# Designing a nanobody against a bacterial dehydratase

The surface this nanobody covers is a patch of β-strands and adjoining loops on beta-hydroxyacyl-ACP dehydratase, a fatty acid synthesis enzyme from Buchnera aphidicola.

Target sequence: MENFVTKNKKNIIKNDVLSLLPHKYPFIFIDKIIYCNNKNYIQTLKNVSLNDLFMHSHFVNNPIFPGVHILEVMSQSAYILLKKILLCDSTIFFPLVKIQNAIFKRCVYPGDQMIINTFLKFQRHGLFSFQSIVLIKSKVIAKALIFLMHKN

Starting nanobody: EVQLVESGGGLVRAGGSLRLSCAASLRTDEFSQMTFGWFRQDPGKEREFVAAIPRIGGDTSYPDSVKGRFTISKDNARNAVYLQMNNLKPEDTAVYYCAVGAIFSRSAGDYDYWGQGTQVTVSS

A model of the two together, with the target as the first chain:
């Protein structure tokens, strides 16, 4: 594990979040790739700030990071994993086409750090299925199945 | 709010073996998502990394000082982590701590919760 990280230091800039996601700032939620095995698993990080909540206009007197934005965090993590698996150029696009079995166990607040574990489950006919699980302080706070599809 | 309880420490002669256990107060579905580590500490010193096991099947990690002698393992069904320590040396004497986090790491700062520790003493 540590040798993989050391061996790939020079390649980190090439594979950073900004170069792998089609989104533009500030709609990129993923802050960092912690680990990726380039086959079927990625771990990413999102720090939740008060500015995230203001930009998305959610509950003013109870600032909670919305569940739909947690799903977007999961989707962006899956997208990054898919780009790393396929090593395709930035013009190839994989829109989110389906979400299944979304469960939100705990609220997410400003100051929380989300760790997102995302696993490729299967692929067929350009459809890619991912299990995504979100943790805060070693507790599962959300999970869902994320489906991305190849589009020219 | 996660509690970790180490057990299995004690006194052993050099060359002997011990098996440490760490019980975690996590649900089985949470436990299966976690990275666990073992650290050890002499009085007055910083905690030293001993072993880590990632959430999903990858290489476990050890420093050169224990590599080949110590083995970390994880039993998701029992919510327990183990450290098998073989060919123990007097310099292995320390308080051993179990730790849990979401990130696979050799760094103590990446772990969220810690046990109270169990004493291991290796006599000459």
């Amino acid at each position: 594990m540590e040798n993989f990280v050391t061996k790939n230091k020079k390649n980190i800039i090439k594979n950073d979040v900004l170069s792998l996601l089609p989104h533009k700032y500030p709609f990129i939620f993923i802050d960092k790739i912690i680990y990726c095995n380039n086959k079927n698993y990625i771990q990413t990080l999102k720090n939740v700030s008060l500015n995230d909540l203001f930009m998305h206009s959610h509950f003013v007197n109870n600032p909670i990071f919305p569940g739909v934005h947690i799903l977007e965090v999961m989707s962006q993590s899956a997208y990054i994993l898919l780009k790393k698996i396929l090593l395709c150029d930035s013009t190839i696009f994989f829109p989110l086409v389906k979400i299944q079995n979304a469960i939100f166990k705990r609220c997410v607040y400003p100051g929380d750090q989300m760790i997102i574990n995302t696993f490729l489950k299967f692929q067929r006919h350009g459809l890619f299925s991912f299990q995504s699980i979100v943790l805060i302080k070693s507790k599962v706070i959300a999970k869902a199945l994320i489906f991305l599809m190849h589009k020219n | 709010e996660v509690q970790l309880v180490e057990s299995g420490g004690g006194l052993v002669r050099a060359g002997g073996s011990l098996r440490l256990s760490c019980a975690a107060s996590l649900r089985t579905d949470e436990f299966s998502q976690m990275t666990f580590g073992w650290f050890r500490q002499d009085p007055g010193k910083e905690r030293e990394f001993v072993a880590a096991i990632p959430r999903i099947g990858g290489d476990t990690s050890y420093p050169d000082s224990v590599k080949g002698r110590f083995t970390i393992s994880k039993d998701n069904a029992r919510n327990a982590v183990y450290l098998q320590m073989n060919n123990l040396k007097p310099e292995d004497t320390a308080v051993y701590y179990c730790a849990v986090g979401a990130i696979f790491s050799r760094s103590a700062g990446d772990y969220d919760y810690w046990g109270q520790g169990t004493q291991v003493t290796v006599s000459s």

Residues are numbered sequentially along each chain, not by an antibody scheme. All structures and binding effects here are computed predictions, not measurements. Each candidate is built from and compared with the reference, the best design so far.

## 1. P54I, I103R and R106K

Binder P54 in CDR2 and R106 in CDR3 have no steady target contact, while I103 in CDR3 rests against target I34 and I115. The three substitutions render the binder stickier in the prediction, and this candidate becomes the reference.

I54 now lies against target Y35 and Y41, and binder D59 engages target Y35 and N37. R103 keeps both isoleucine contacts despite the nearby positive charge of target K32, and K106 stays uninvolved. Covering the tyrosines plausibly helps, though no substitution is tested alone.

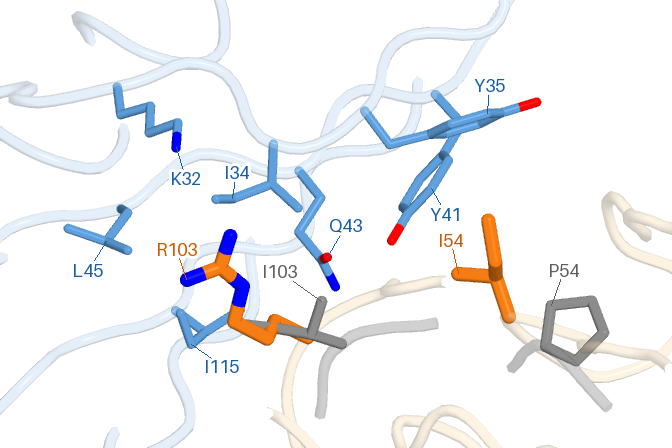
I103R and P54I beside target K32, I34, Y35, Y41 and I115, with old side chains gray, new ones orange and target residues blue. Throughout, dashed lines are the polar contacts of just the one model drawn; a bond that most other predictions lack is treated as absent in the text.

## 2. T35I and I54R

Binder T35 in CDR1 grazes target Q43, and I54 covers target Y35 and Y41. Applied together, the substitutions are predicted to be strongly detrimental.

The pose shifts. I35 finds no steady partner, R54 touches only target Y35, and binder D59 loses that tyrosine. A long, charged side chain probably fits this aromatic patch poorly.

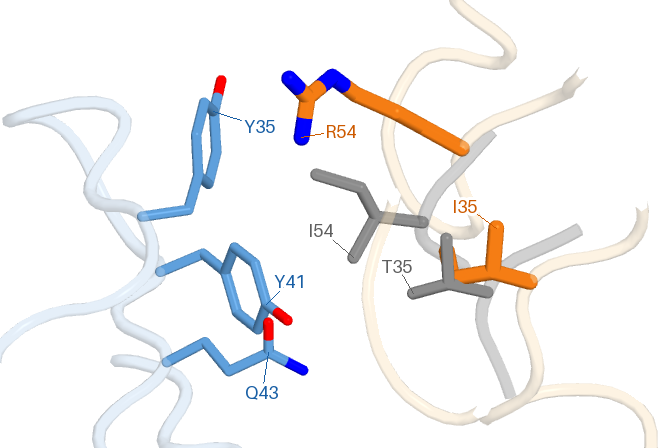
I54R and T35I with target Y35, Y41 and Q43.

## 3. E30L and D59G

Binder E30 in CDR1 lies against target K139, and D59 in CDR2 hydrogen-bonds to target Y35 and N37. Swap in leucine and glycine, and the modelled binder ends up far weaker.

It cannot be placed reliably, so no new contacts can be read. Removing either acid could be responsible.

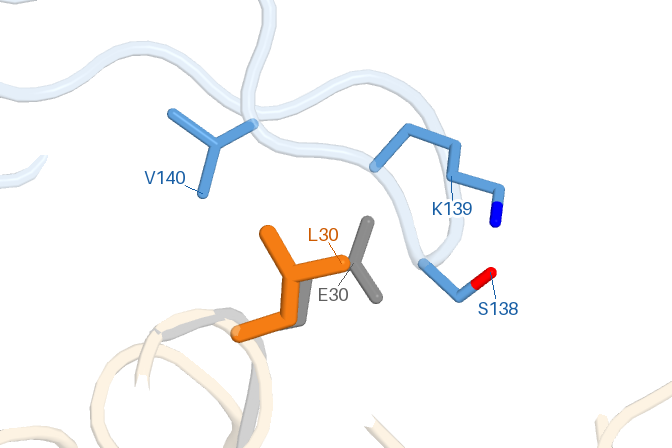
E30L, laid onto the reference pose, with target S138, K139 and V140.

## 4. D29Y, E30Y and R103Q

Binder D29 in CDR1 forms a salt bridge with target K105, E30 touches target K139, and R103 lies across target I34 and I115. Predicted recognition by this candidate is poorer than by the reference.

Y29 only brushes the target, and Y30 rests on target V140. Q103 keeps the isoleucine contacts and hydrogen-bonds to target Q113. Losing both acids beside a lysine-rich edge may outweigh that new bond.

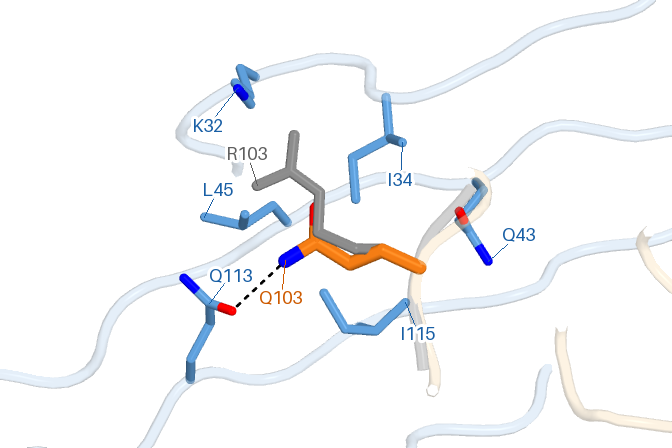
R103Q with target K32, I34, Q113 and I115.

## 5. L26F and I54Y

Binder L26 in CDR1 skims target S138, and I54 sits against target Y35 and Y41. This candidate is predicted to perform far worse than the reference.

F26 contacts target S138, while Y54 keeps both tyrosines and hydrogen-bonds to target Q43. However, the pose shifts, loosening binder E30, Q33 and D59. The larger rings seem to win local contacts at the expense of the overall fit.

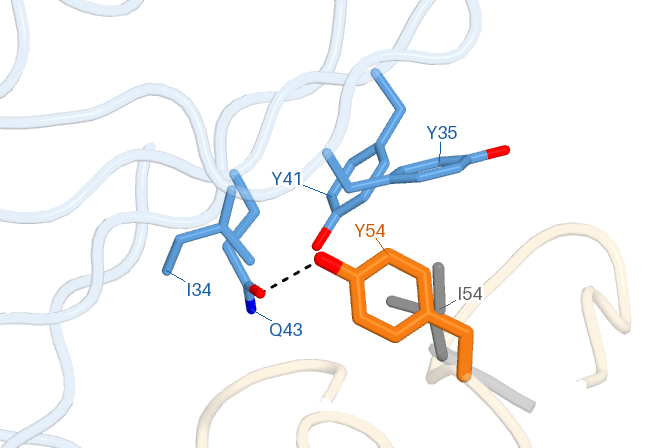
I54Y with target I34, Y35, Y41 and Q43.

## 6. D29E and S107R

Binder D29 pairs with target K105, and S107 in CDR3 has no steady partner. These substitutions raise predicted affinity, giving a new reference.

E29 forms salt bridges with target K105 and K143 and touches target V140, whose backbone now hydrogen-bonds to binder E30. R107 makes no lasting contact. Glutamate's extra reach is a plausible explanation, although an indirect effect of R107 remains possible.

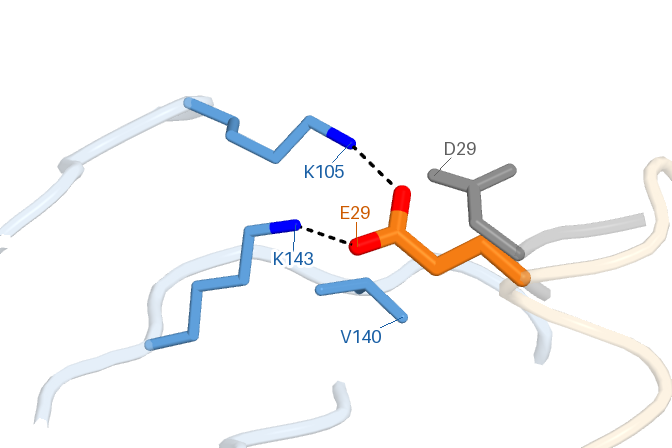
D29E with target K105, V140 and K143.

## 7. R55Y and R103E

Binder R55 in CDR2 leans on target Y41 and F119, and R103 on target I34 and I115. The pair is predicted to be highly detrimental to binding.

No dependable pose emerges. An acid near target K32 might look attractive, but it could be costly beside the isoleucines. The tyrosine may equally be at fault.

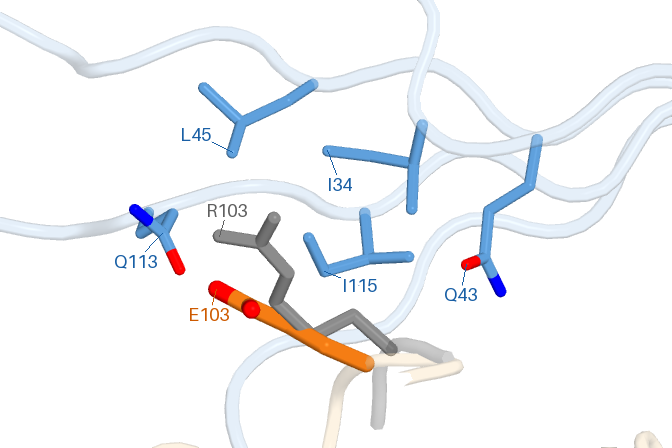
R103E, laid onto the reference pose, with target I34, L45, Q113 and I115.

## 8. R55M and G57V

Binder R55 contacts target Y41 and F119, while G57, also in CDR2, has no steady contact. With methionine and valine swapped in, the modelled binder ends up stronger and becomes the reference.

M55 leaves the interface, V57 takes over both rings, and binder I56 also reaches target Y41. A compact hydrophobic group probably suits these rings better than arginine does.

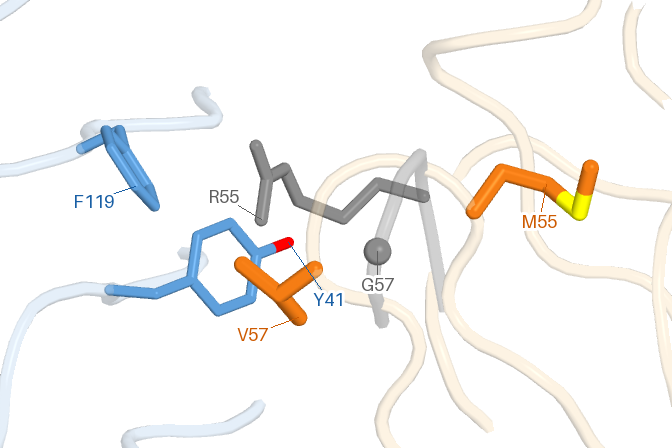
G57V and R55M with target Y41 and F119.

## 9. E29Y, Q33N and I54S

Binder E29 bridges target K105 and K143. Q33 in CDR1 hydrogen-bonds to target N117 and touches target I133 and L135, while I54 covers target Y35 and Y41. Computed recognition falls below that of the reference.

Y29 retains only target V140, N33 loses the hydrogen bonds, and S54 scarcely reaches target Y41. Lost charge pairing and lost hydrophobic cover could both contribute.

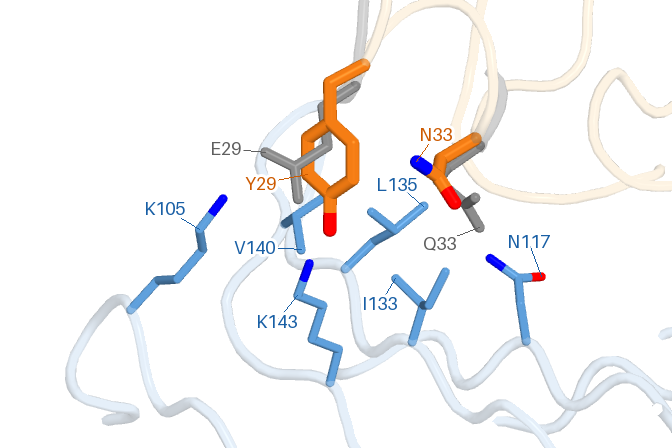
Q33N and E29Y with target K105, N117, I133, L135, V140 and K143.

## 10. V57I and R103Y

Binder V57 sits against target Y41 and F119, and R103 against target I34 and I115. In the prediction, this candidate performs worse than the reference.

Both new residues keep those partners, and Y103 adds target Q43. Elsewhere, binder D59 loses its bond to target N37, and binder F104 slips off target Y35. The added bulk may disturb these neighbours.

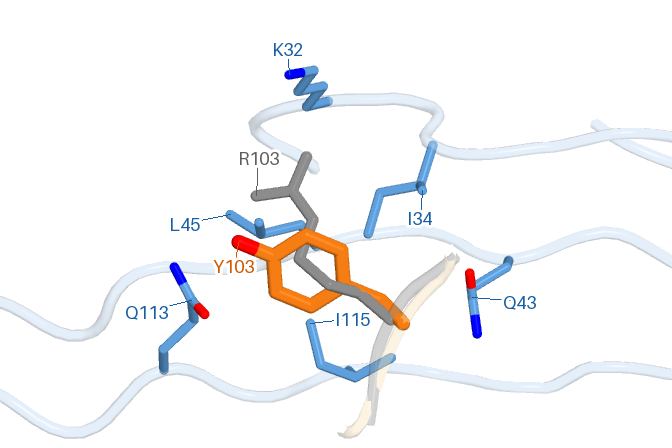
R103Y with target K32, I34, Q43 and I115.

## 11. Q33I and I56F

Binder Q33 bonds to target N117 and lies against target I133 and L135, while I56 in CDR2 touches target Y41. The substitutions leave the binder about as sticky in the model, so the reference stays.

I33 keeps the hydrophobic contacts without the hydrogen bonds, and F56 moves to target F119. Either those bonds are dispensable or the new packing compensates.

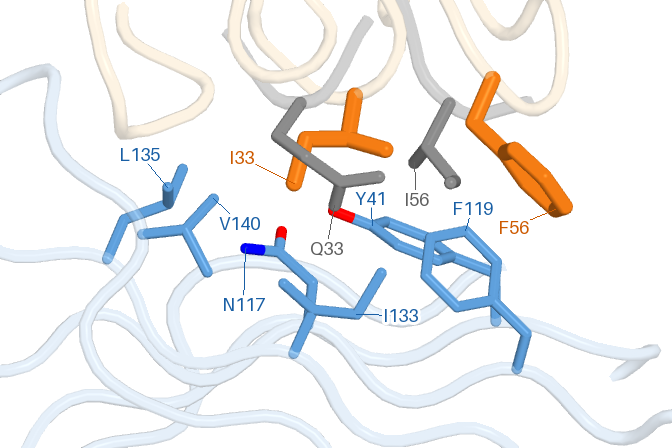
Q33I and I56F with target Y41, N117, F119, I133 and L135.

## 12. D112N and Y113S

Binder D112 and Y113 in CDR3 both graze target K137, and Y113 also skims target S138. The change is predicted to be roughly neutral and is not kept.

N112 remains marginal, and S113 has no steady contact. This end of CDR3 apparently contributes little.

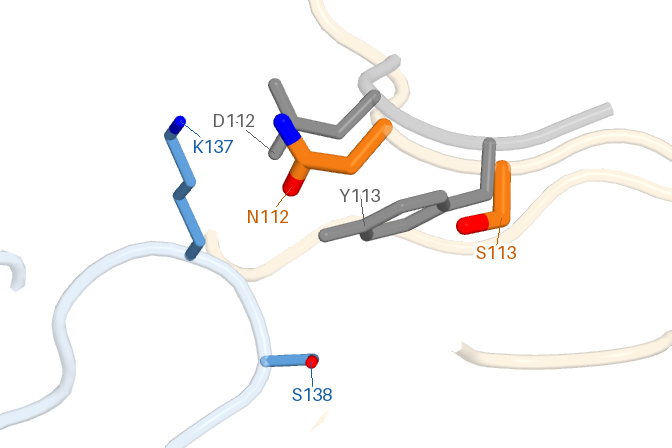
D112N and Y113S with target K137 and S138.

## 13. E30L and I54D

Binder E30 touches target K139 and V140 and bonds to the latter's backbone, while I54 covers target Y35 and Y41. Swap in both substitutions, and the binder is expected to end up much weaker.

Its placement is too uncertain to interpret. E30L also appears in candidate 3, which makes it a suspect, but placing aspartate against aromatic rings could be costly too.

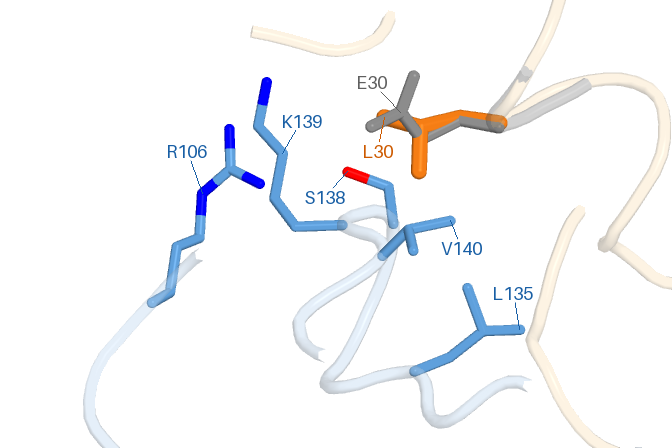
E30L, laid onto the reference pose, with target L135, S138, K139 and V140.

## 14. D59F and F104Y

Binder D59 hydrogen-bonds to target Y35 and N37. F104 in CDR3 touches target Y35 and bonds through its backbone to target Q43. Predicted recognition about equals that of the reference, which stays.

F59 rests on target Y35 without hydrogen bonds. Y104 moves to target I34 and keeps the backbone bond. Aromatic packing may replace what the aspartate supplies.

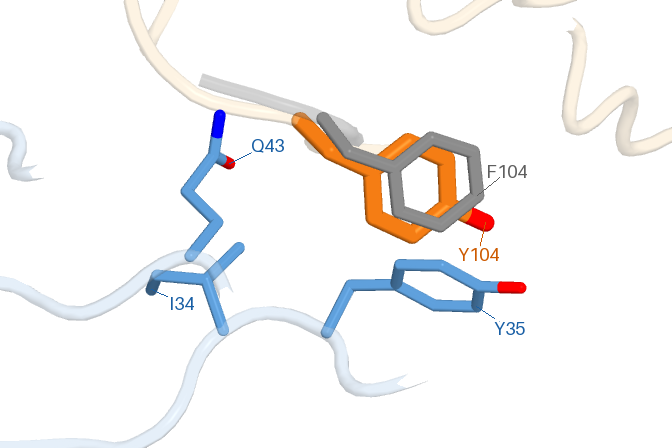
F104Y with target I34, Y35 and Q43.

## 15. E29D, E30D and K106R

Binder E29 bridges target K105 and K143, E30 holds target K139 and V140, and K106 has no steady partner. This candidate is computed to perform on par with the reference and is not kept.

Both aspartates only brush the target, and binder R106 stays uninvolved. New contacts, including binder M34 with target L135 and binder I56 with target F119, may compensate. Retaining negative charge here may matter more than particular salt bridges.

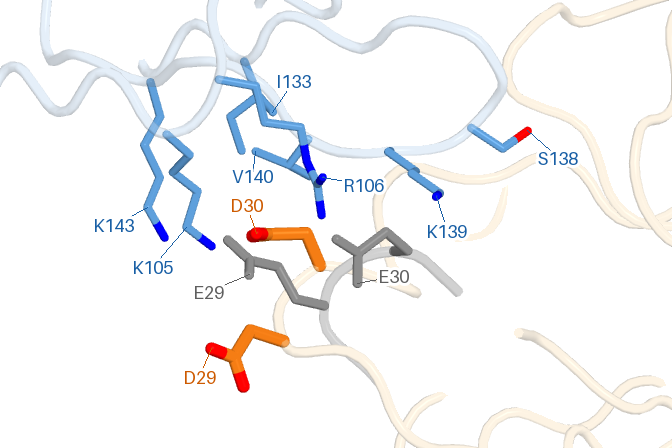
E29D and E30D with target K105, K139, V140 and K143.

## What this target wants from a binder

The best design is candidate 8, which carries D29E, P54I, R55M, G57V, I103R, R106K and S107R. It is predicted to bind far better than the start, with a confidently modelled interface.

Final nanobody: EVQLVESGGGLVRAGGSLRLSCAASLRTEEFSQMTFGWFRQDPGKEREFVAAIIMIVGDTSYPDSVKGRFTISKDNARNAVYLQMNNLKPEDTAVYYCAVGARFSKRAGDYDYWGQGTQVTVSS

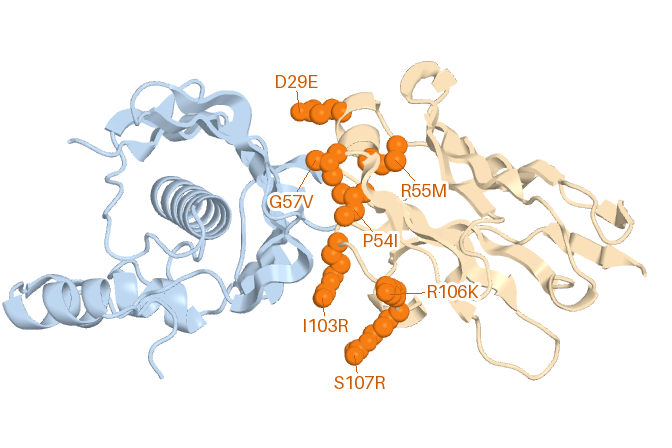
The final complex, with the target pale blue, the binder pale orange and side chains that differ from the start as orange spheres.

The predictions favor compact hydrophobic side chains in CDR2, with binder I54 and V57 covering target Y35, Y41 and F119. In CDR1 they favor acids at 29 and 30, facing target K105, K139 and K143. In CDR3, the aliphatic stem of binder R103 lies over target I34 and I115, while the backbones of binder A102 and F104 bond to target Q43.

There appears to be more freedom at binder 33, 56 and 59, where hydrophobic replacements maintain contact, and at the peripheral 112 and 113.

The predictions argue against removing the CDR1 acids, putting charged, small polar or bulky residues at binder 54, and replacing binder R103 with glutamine, glutamate or tyrosine. Since every candidate combines substitutions, these preferences remain inferences.